The target is NusB, a transcription antitermination protein, and the binder is an 88-residue minibinder.

Target (NusB): MLKAQLNTKSISRIAAIQTMYQYEDGENDIDIETLLLKLIDFYKNEDIKSDYELDSKSKLKPRPSYNHLKELVKFSHENLEEIDAIIETHLTKEWTLQKMPKLLTATLRVAICEIKYFPETPRKVIINEYTDIASDMLDEGEIGFVNSVLDHYSTKKI

Starting binder: MSKKEEIEKIKEQFKKLLKEYPDNAKLFFKIAIAIRILKAIDDEEKRKKYYKIAYALIDELFEKGEKDADDPEKAKAFSKARKKFRAQ

Predicted starting complex, target first:
């Protein structure tokens, strides 16, 4: 139970969403690589085990797989136009990507990126993971939208 | 309070704070991890302990939001939300 919720890939997905979310709100021309390196430095230096009072014998350290985190962010950013075009095919006629809540957008961007560019992870696993992560951070209607978009994208040729 | 109710209370406040205070990377990550820990733990004594940790992190986010607010009405909104959260 604890290992499944705190495995390094799941944490990498959360951290990638955080990076993409904060990048959208960035000021002063901070590029995404600089932001990611700052966040990686933060993740490495935090004693999260102490904050959550995990057992001293626990081997679980809630941290991302840094290679997976870097790849998710790199591929999401490099392919952003294509990824955003996919998201837009699921919006109703009066909605634009810019009107969507930023955290919802960041979640979809990273999730679609993983489905499209990381075939080694089964699509069903990715959909379940990002729906579960969305349930922690997004409103109920938004969670349903994430699941619907990812399911349709994974089962349809676009 | 049940496990489901505890988790939903933390999530609801976290979602509100994420919309208002998106760039606090430390607290964002820590609260996200706290929620995942709460979901994984069935032992009531451990769950109560971790609930207190998640609560304190959200309370800190409200405090920081108030201090960092760029106008007085926003600062008052954080202060009011914090008082309501603490009254639960």
């Amino acid at each position: 139970m604890l290992k499944a919720q705190l495995n390094t890939k799941s944490i990498s997905r959360i951290a990638a969403i955080q990076t993409m979310y904060q990048y959208e709100d960035g000021e002063n021309d901070i590029d995404i690589e600089t932001l990611l390196l700052k966040l990686i430095d933060f993740y490495k230096n935090e004693d999260i085990k102490s904050d959550y009072e995990l057992d001293s014998k626990s081997k679980l350290k809630p941290r991302p797989s840094y290679n997976h985190l870097k790849e998710l962010v790199k591929f999401s950013h490099e392919n952003l136009e294509e990824i955003d075009a996919i998201i837009e095919t699921h919006l109703t006629k009066e909605w634009t990507l810019q009107k969507m809540p930023k955290l919802l957008t960041a979640t979809l961007r990273v999730a679609i990126c993983e489905i499209k560019y990381f075939p080694e992870t089964p699509r069903k696993v990715i959909i379940n993971e990002y729906t579960d992560i969305a349930s922690d951070m997004l409103d109920e209607g938004e969670i349903g939208f994430v699941n619907s978009v990812l399911d349709h994208y994974s089962t349809k040729k676009i | 309070m049940s496990k489901k109710e505890e988790i939903e209370k933390i999530k609801e406040q976290f979602k509100k704070l994420l919309k208002e205070y998106p760039d606090n990377a430390k607290l964002f990550f820590k609260i996200a991890i706290a929620i995942r820990i709460l979901k994984a733990i069935d032992d009531e004594e451990k769950r109560k302990k971790y609930y207190k940790i998640a609560y304190a992190l959200i309370d800190e986010l409200f405090e920081k939001g108030e201090k960092d607010a760029d106008d007085p009405e926003k600062a008052k909104a954080f202060s009011k939300a914090r008082k309501k959260f603490r009254a639960q």

No laboratory measurement lies behind what follows: the structures and the binding outcomes alike are computational predictions.

The first round combined two mutations in the binder, lysine 11 to serine and arginine 36 to tyrosine. The predicted consequence was greatly weakened binding. In the starting design, Lys11 on helix 1 formed a salt bridge with the target's Asp136. Arg36 on helix 2 hydrogen-bonded to Gln5 and formed salt bridges with Asp132 and Asp136. Ser11 only grazed Ser135 and Asp136, while Tyr36 lay against Ser10 and Ile14. The likeliest reason is the loss of two positive charges facing target acids. The starting design remained the parent.

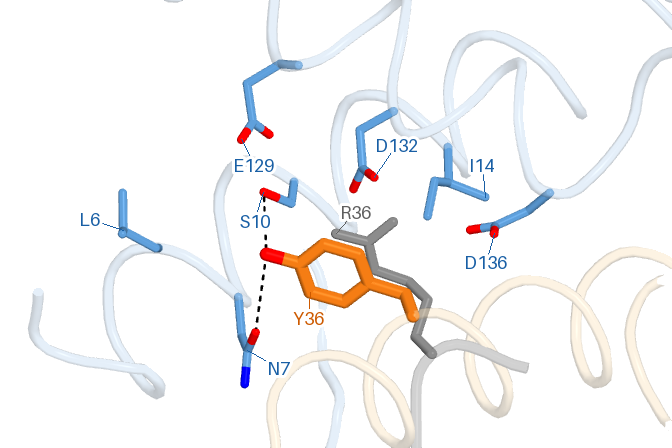
Arginine 36 to tyrosine, with the old side chain gray, the new one orange and target residues including Ser10, Ile14, Asp132 and Asp136 blue. Throughout, dashed lines are the polar contacts of just the one model drawn; some don't hold up in repeat predictions, and the text doesn't count them.

Next came proline 22 to isoleucine with isoleucine 37 to threonine. Against the target, this variant was predicted to perform worse than the parent. Pro22, in the loop between helices 1 and 2, had touched Tyr21 of the target; Ile22 kept that contact and added Leu103. On helix 2, Ile37 had rested on Leu2 and Leu6, but Thr37 made only slight contact with Leu6 and Leu60. A smaller, more polar side chain probably suited that greasy patch less well. The parent was unchanged.

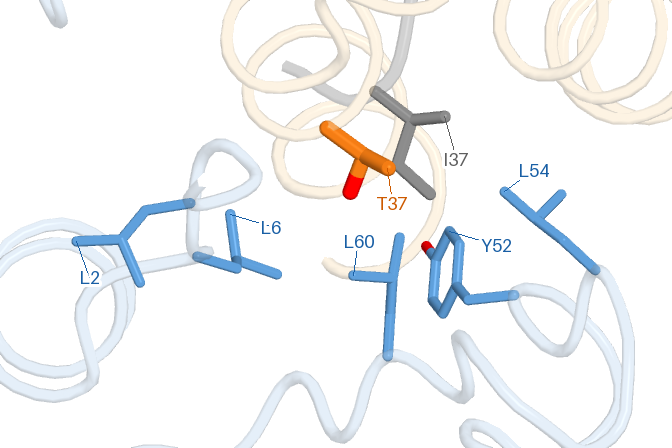
Isoleucine 37 to threonine, near target residues Leu2, Leu6 and Leu60.

The third round paired phenylalanine 29 to leucine with lysine 30 to glycine, both on helix 2. With them, the binder may well bind far less avidly, according to the prediction. Phe29 had sat among the target's Ile11, Phe42, Tyr43 and Ile48. Leu29 still met Tyr43, along with Ile14, Ala15 and Gln18, but lost the other three. Lys30 had formed a salt bridge with Glu46, and Gly30 reached nothing steadily. Losing an aromatic ring and a charge together plausibly explains the drop, though their shares can't be separated. The parent stood.

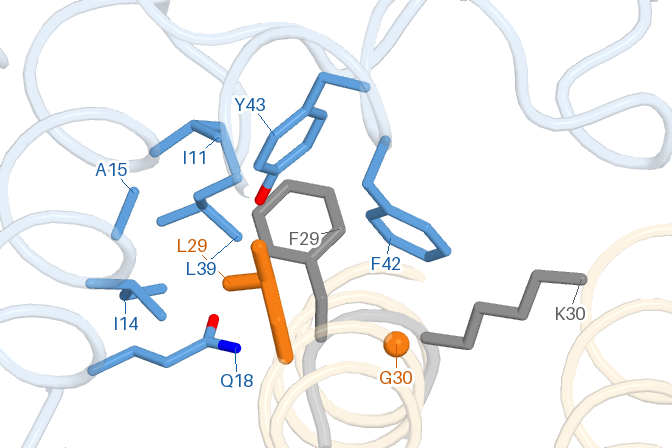
Phenylalanine 29 to leucine and lysine 30 to glycine, near target residues Ile11, Phe42 and Tyr43.

Proline 22 to tryptophan was then tried with lysine 30 to arginine. Once both were introduced, the modelled interaction weakened. Trp22 lost the contact with Tyr21 and found no stable replacement. Arg30 exchanged the salt bridge with Glu46 for one with Asp51, so positive charge still met negative. The bulky Trp22, left without a partner, is the more suspect of the two, but the pair was never split. The parent was kept.

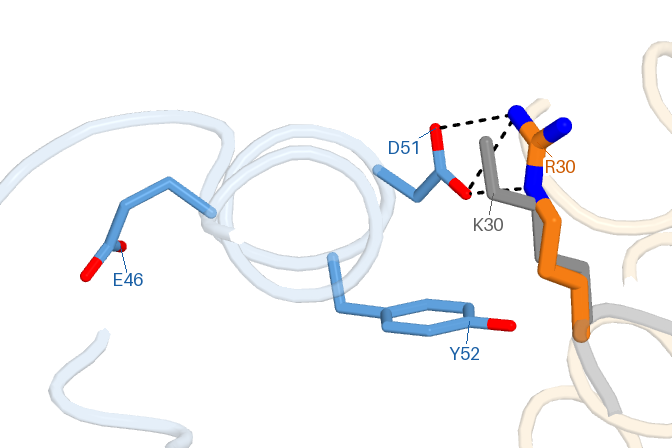
Lysine 30 to arginine, near target residues Glu46, Asp51 and Tyr52.

Lysine 30 to leucine and alanine 40 to leucine followed. Between this variant and the parent, the predicted advantage went to the parent, by a wide margin. Lys30 had its salt bridge with Glu46, and Ala40, further along helix 2, nestled against Met1, Leu2 and Gln5. The model could not place the variant reliably, so there are no new contacts to explain the result. The parent carried on.

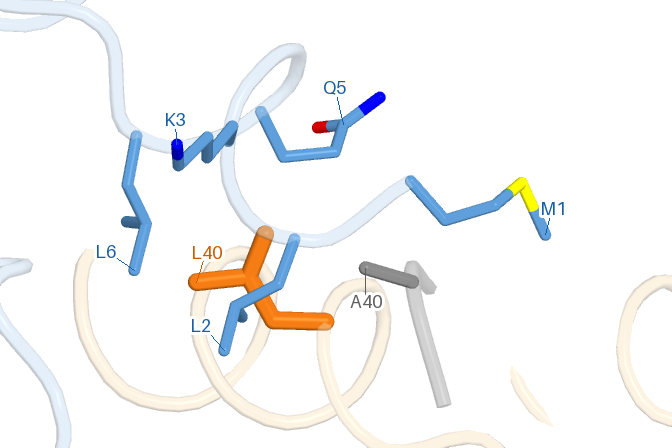
Alanine 40 to leucine, laid onto the earlier design's pose near target residues Met1, Leu2 and Gln5.

Another round changed lysine 11 to histidine and phenylalanine 29 to arginine. The predicted consequence was again greatly weakened binding. The parent's Lys11 paired with Asp136, and its Phe29 occupied the pocket of Ile11, Phe42, Tyr43 and Ile48. This variant's pose was also too uncertain to read. Still, a charged arginine is a poor match for such nonpolar and aromatic surroundings, which may have contributed. The parent did not change.

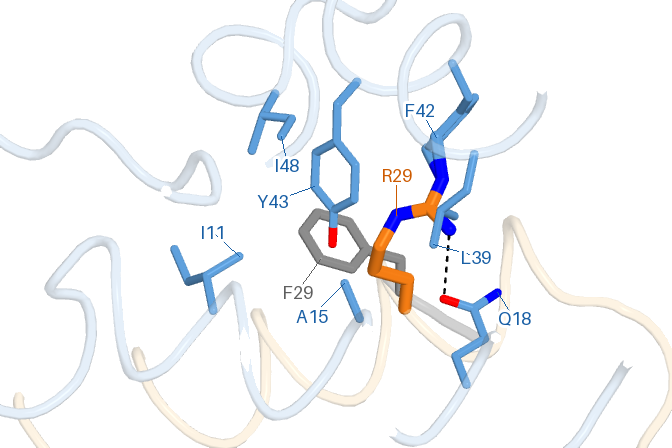
Phenylalanine 29 to arginine, near target residues Ile11, Phe42, Tyr43 and Ile48.

Lysine 11 to leucine came with lysine 49 to asparagine. Against the target, the pair was predicted to perform far worse than the parent. Leu11 merely brushed Asp136, having no charge to offer it. On helix 3, Lys49 had lain against Glu53, and Asn49 made no lasting contact. Nearby, Tyr50 and Ile53 lost Glu53 as well. The missing positive charge at 11 probably mattered, but the round does not isolate it. The parent was retained.

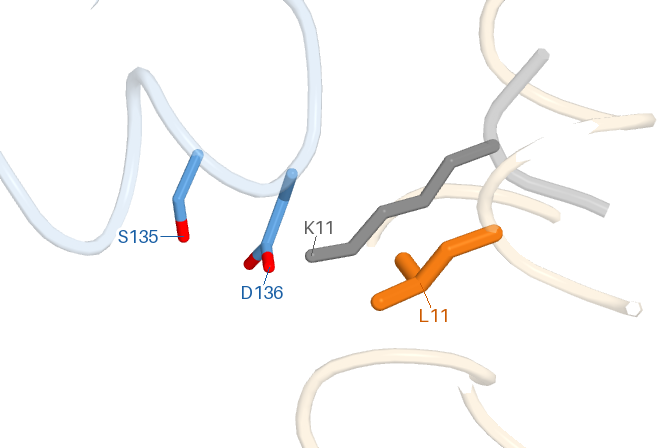
Lysine 11 to leucine, near target residues Ser135 and Asp136.

Three mutations came next: lysine 26 to glutamate, isoleucine 35 to tyrosine and leucine 57 to lysine. With these, the binder may well bind less avidly, the prediction said. Glu26 stayed against Phe42, as Lys26 had, but now sat near Glu46, a likely repulsion between like charges. Tyr35 kept Ile35's contact with Asp136. Lys57 gained a salt bridge with Asp51 where Leu57 had touched nothing steadily, yet that did not rescue the variant. The parent held.

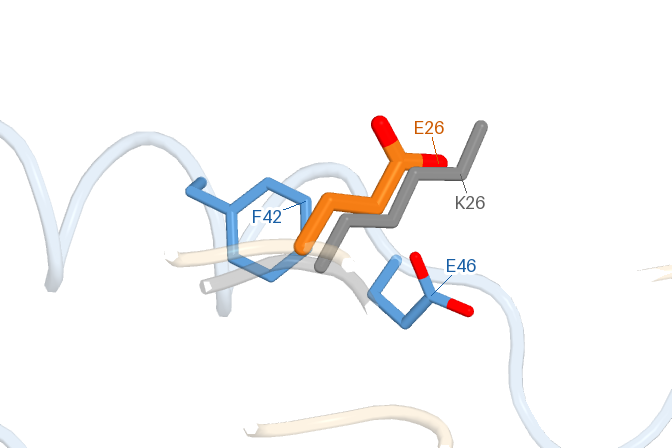
Lysine 26 to glutamate, near target residues Phe42 and Glu46.

Arginine 36 to methionine and tyrosine 50 to phenylalanine were paired next. Once they were introduced, the modelled interaction weakened. Met36 touched Leu6 and Ile11 but gave up Arg36's hydrogen bonds to Gln5 and salt bridges with Asp132 and Asp136. Tyr50 had hydrogen-bonded to the backbone of Glu53; Phe50 turned to Tyr52 and Leu54. The lost polar contacts at 36 are a reasonable explanation, though not a proven one. The parent stayed in place.

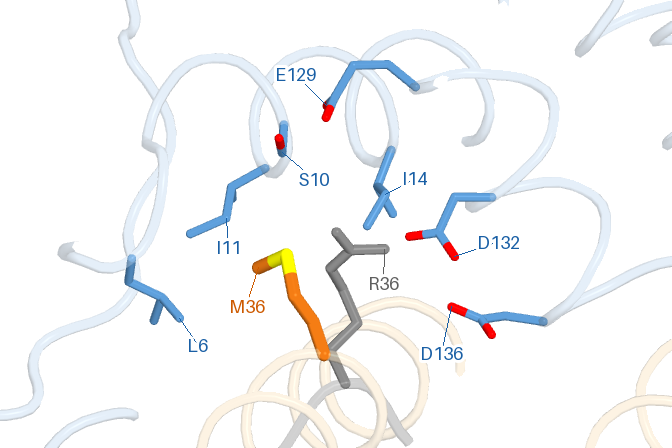
Arginine 36 to methionine, near target residues Leu6, Ile11, Asp132 and Asp136.

Lysine 15 to glutamine was combined with lysine 30 to methionine. Set against the parent, the variant was at a predicted disadvantage. Gln15, on helix 1, kept the hydrogen bond to the backbone of Leu138 but lost the broader contact with Met137 and Leu138. Met30 swapped the Glu46 salt bridge for contact with Ile48. Lys11 and Lys19 also lost their salt bridges, with Asp136 and Asp139. Weaker charge pairing probably explains much of this. The parent went forward unaltered.

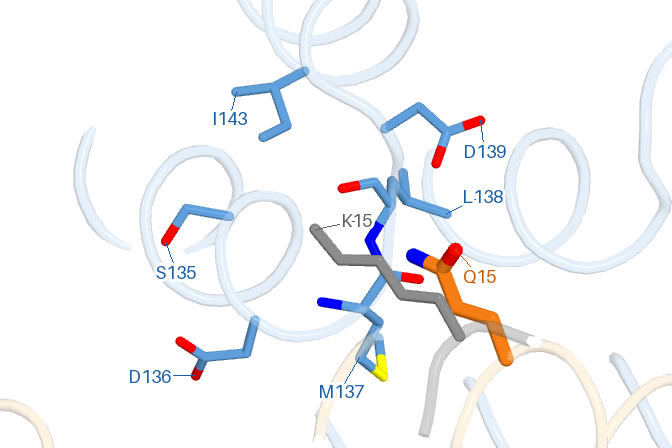
Lysine 15 to glutamine, near target residues Met137 and Leu138.

Tyrosine 36 then returned, this time beside lysine 11 to glutamine. The predicted consequence was strengthened binding. Gln11 replaced the salt bridge to Asp136 with a hydrogen bond, and Tyr36 lay against Ser10, Ile11 and Ile14. The whole pose shifted, bringing Phe29 onto Ile17. The first round had the same Tyr36 with Ser11, so the gap between those two variants comes down to residue 11, where glutamine's longer polar side chain probably serves Asp136 better. Both mutations were carried forward in a new parent.

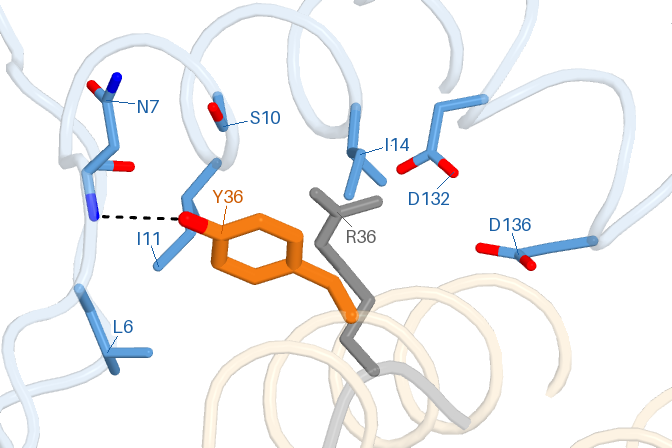
Arginine 36 to tyrosine, near target residues Ser10, Ile11 and Ile14.

On that background, leucine 18 became valine and lysine 46 became alanine. Against the target, this variant was predicted to perform better than the parent. Leu18 on helix 1 had rested on Met137; the smaller Val18 touched Leu103 and Met137 only lightly. Lys46 on helix 3 had no steady partner, and Ala46 came just within reach of Leu54. These contacts don't account for the gain. Both mutations joined the parent.

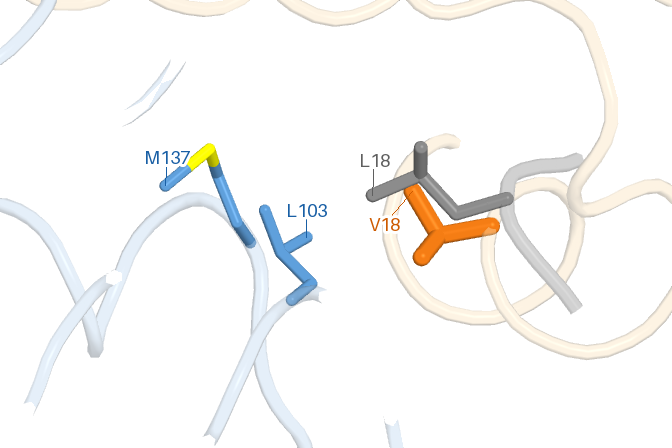
Leucine 18 to valine, near target residues Leu103 and Met137.

Lysine 26 to glutamine and tyrosine 50 to phenylalanine were added next. With them, the binder may well bind more avidly, by the model's estimate. In the shifted pose, Lys26 had only skimmed Gln18, and Gln26 did the same. Phe50 gave up Tyr50's hydrogen bond to the backbone of Tyr52 and its contact with Leu60, but kept Tyr52 and Leu54. A ring without a hydroxyl may suit these largely nonpolar neighbors, though the pair was not separated. Both were kept.

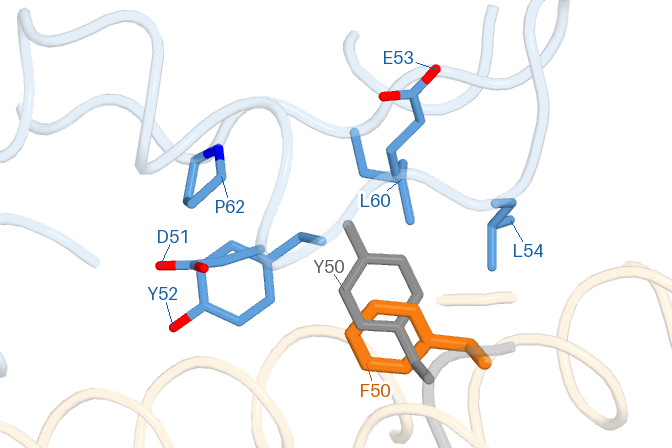
Tyrosine 50 to phenylalanine, near target residues Tyr52, Leu54 and Leu60.

Lysine 15 to leucine was tried with phenylalanine 29 to tyrosine. Once both were in, the modelled interaction weakened greatly. Lys15 had hydrogen-bonded to the backbone of Ser135 and Leu138 and touched Asp136; Leu15 kept only Leu138. Phe29 had been surrounded by Ile17, Gln18, Tyr21, Leu103 and Met137. The pose shifted, and Tyr29 met Phe42 and Tyr43 instead, with a hydrogen bond to the backbone of Pro62. Losing the lysine's polar contacts probably hurt, as may have the added hydroxyl at 29. The parent was left as it was.

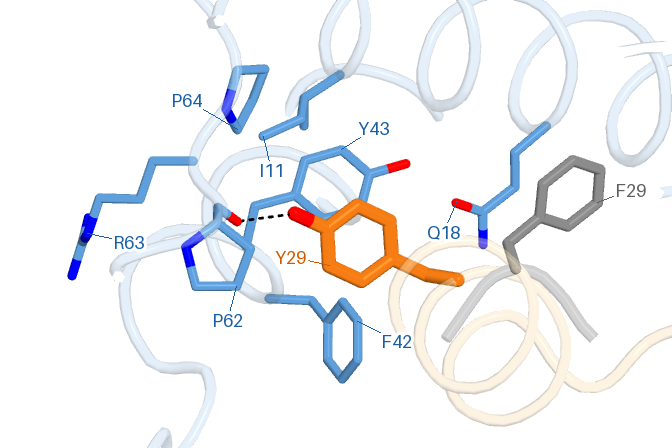
Phenylalanine 29 to tyrosine, near target residues Phe42, Tyr43 and Pro62.

Another triple followed: phenylalanine 14 to leucine, phenylalanine 28 to methionine and isoleucine 37 to alanine. Compared with the parent, the predicted advantage went to the variant. Leu14 kept Phe14's contact with Met137. Met28 settled against Tyr21 and Met137, where Phe28 had only skimmed Tyr21. Ala37 held on to Leu6 but gave up Tyr52 and Pro62, while Phe50 picked up Pro62. The fuller contact at 28 may have helped, but the three mutations were not tested apart. All three were accepted.

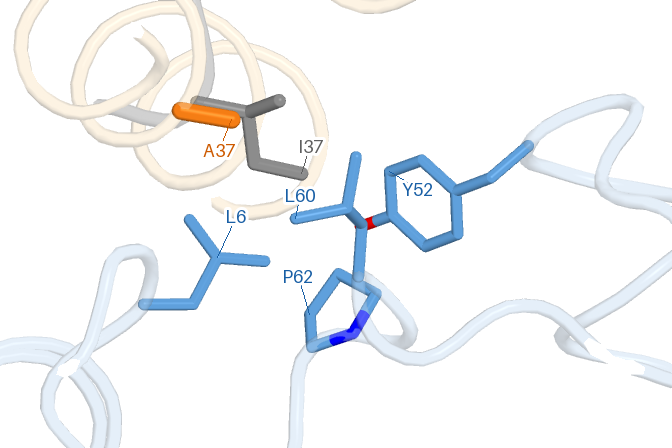
Isoleucine 37 to alanine, near target residues Leu6, Tyr52 and Pro62.

That last variant is the overall best, predicted to bind far better than the starting design.

Final binder: MSKKEEIEKIQEQLKKLVKEYPDNAQLMFKIAIAIYALKAIDDEEARKKFYKIAYALIDELFEKGEKDADDPEKAKAFSKARKKFRAQ

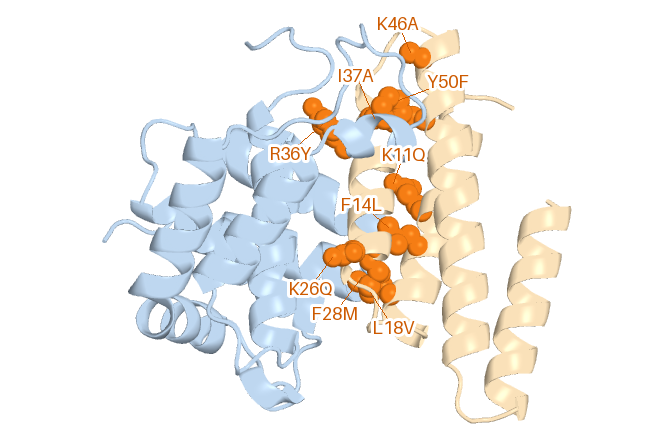
The whole final complex, with the target pale blue, the binder pale orange and the side chains that differ from the start shown as orange spheres.

For this face of NusB, the predictions favor a nonpolar core edged with positive charge. Phe29 sits at its center, among Ile14, Ile17, Tyr21, Leu103 and Met137; leucine, arginine and tyrosine there all belonged to far weaker variants, always with a second mutation. Around it, Met28, Val18 and Leu14 cover Tyr21, Leu103 and Met137, and Phe50 meets Tyr52 and Pro62.

At the acidic edge, the predictions favor keeping Lys15, Lys19 and Lys39 near Asp136, Asp139 and Asp132. Position 11 needs a side chain that can reach Asp136 and bond with it: glutamine clearly surpassed serine when Tyr36 was present. Tyr36 itself looks good with Gln11, beside Ser10, Ile11 and Ile14. Lys30 is best left alone, since all four replacements appeared in weaker variants, though never by themselves.

The predictions also advise against negative charge near Glu46 and, more tentatively, against replacing Pro22 or enlarging Ala40. A new salt bridge at the rim, like Lys57's, is no guarantee of a better binder.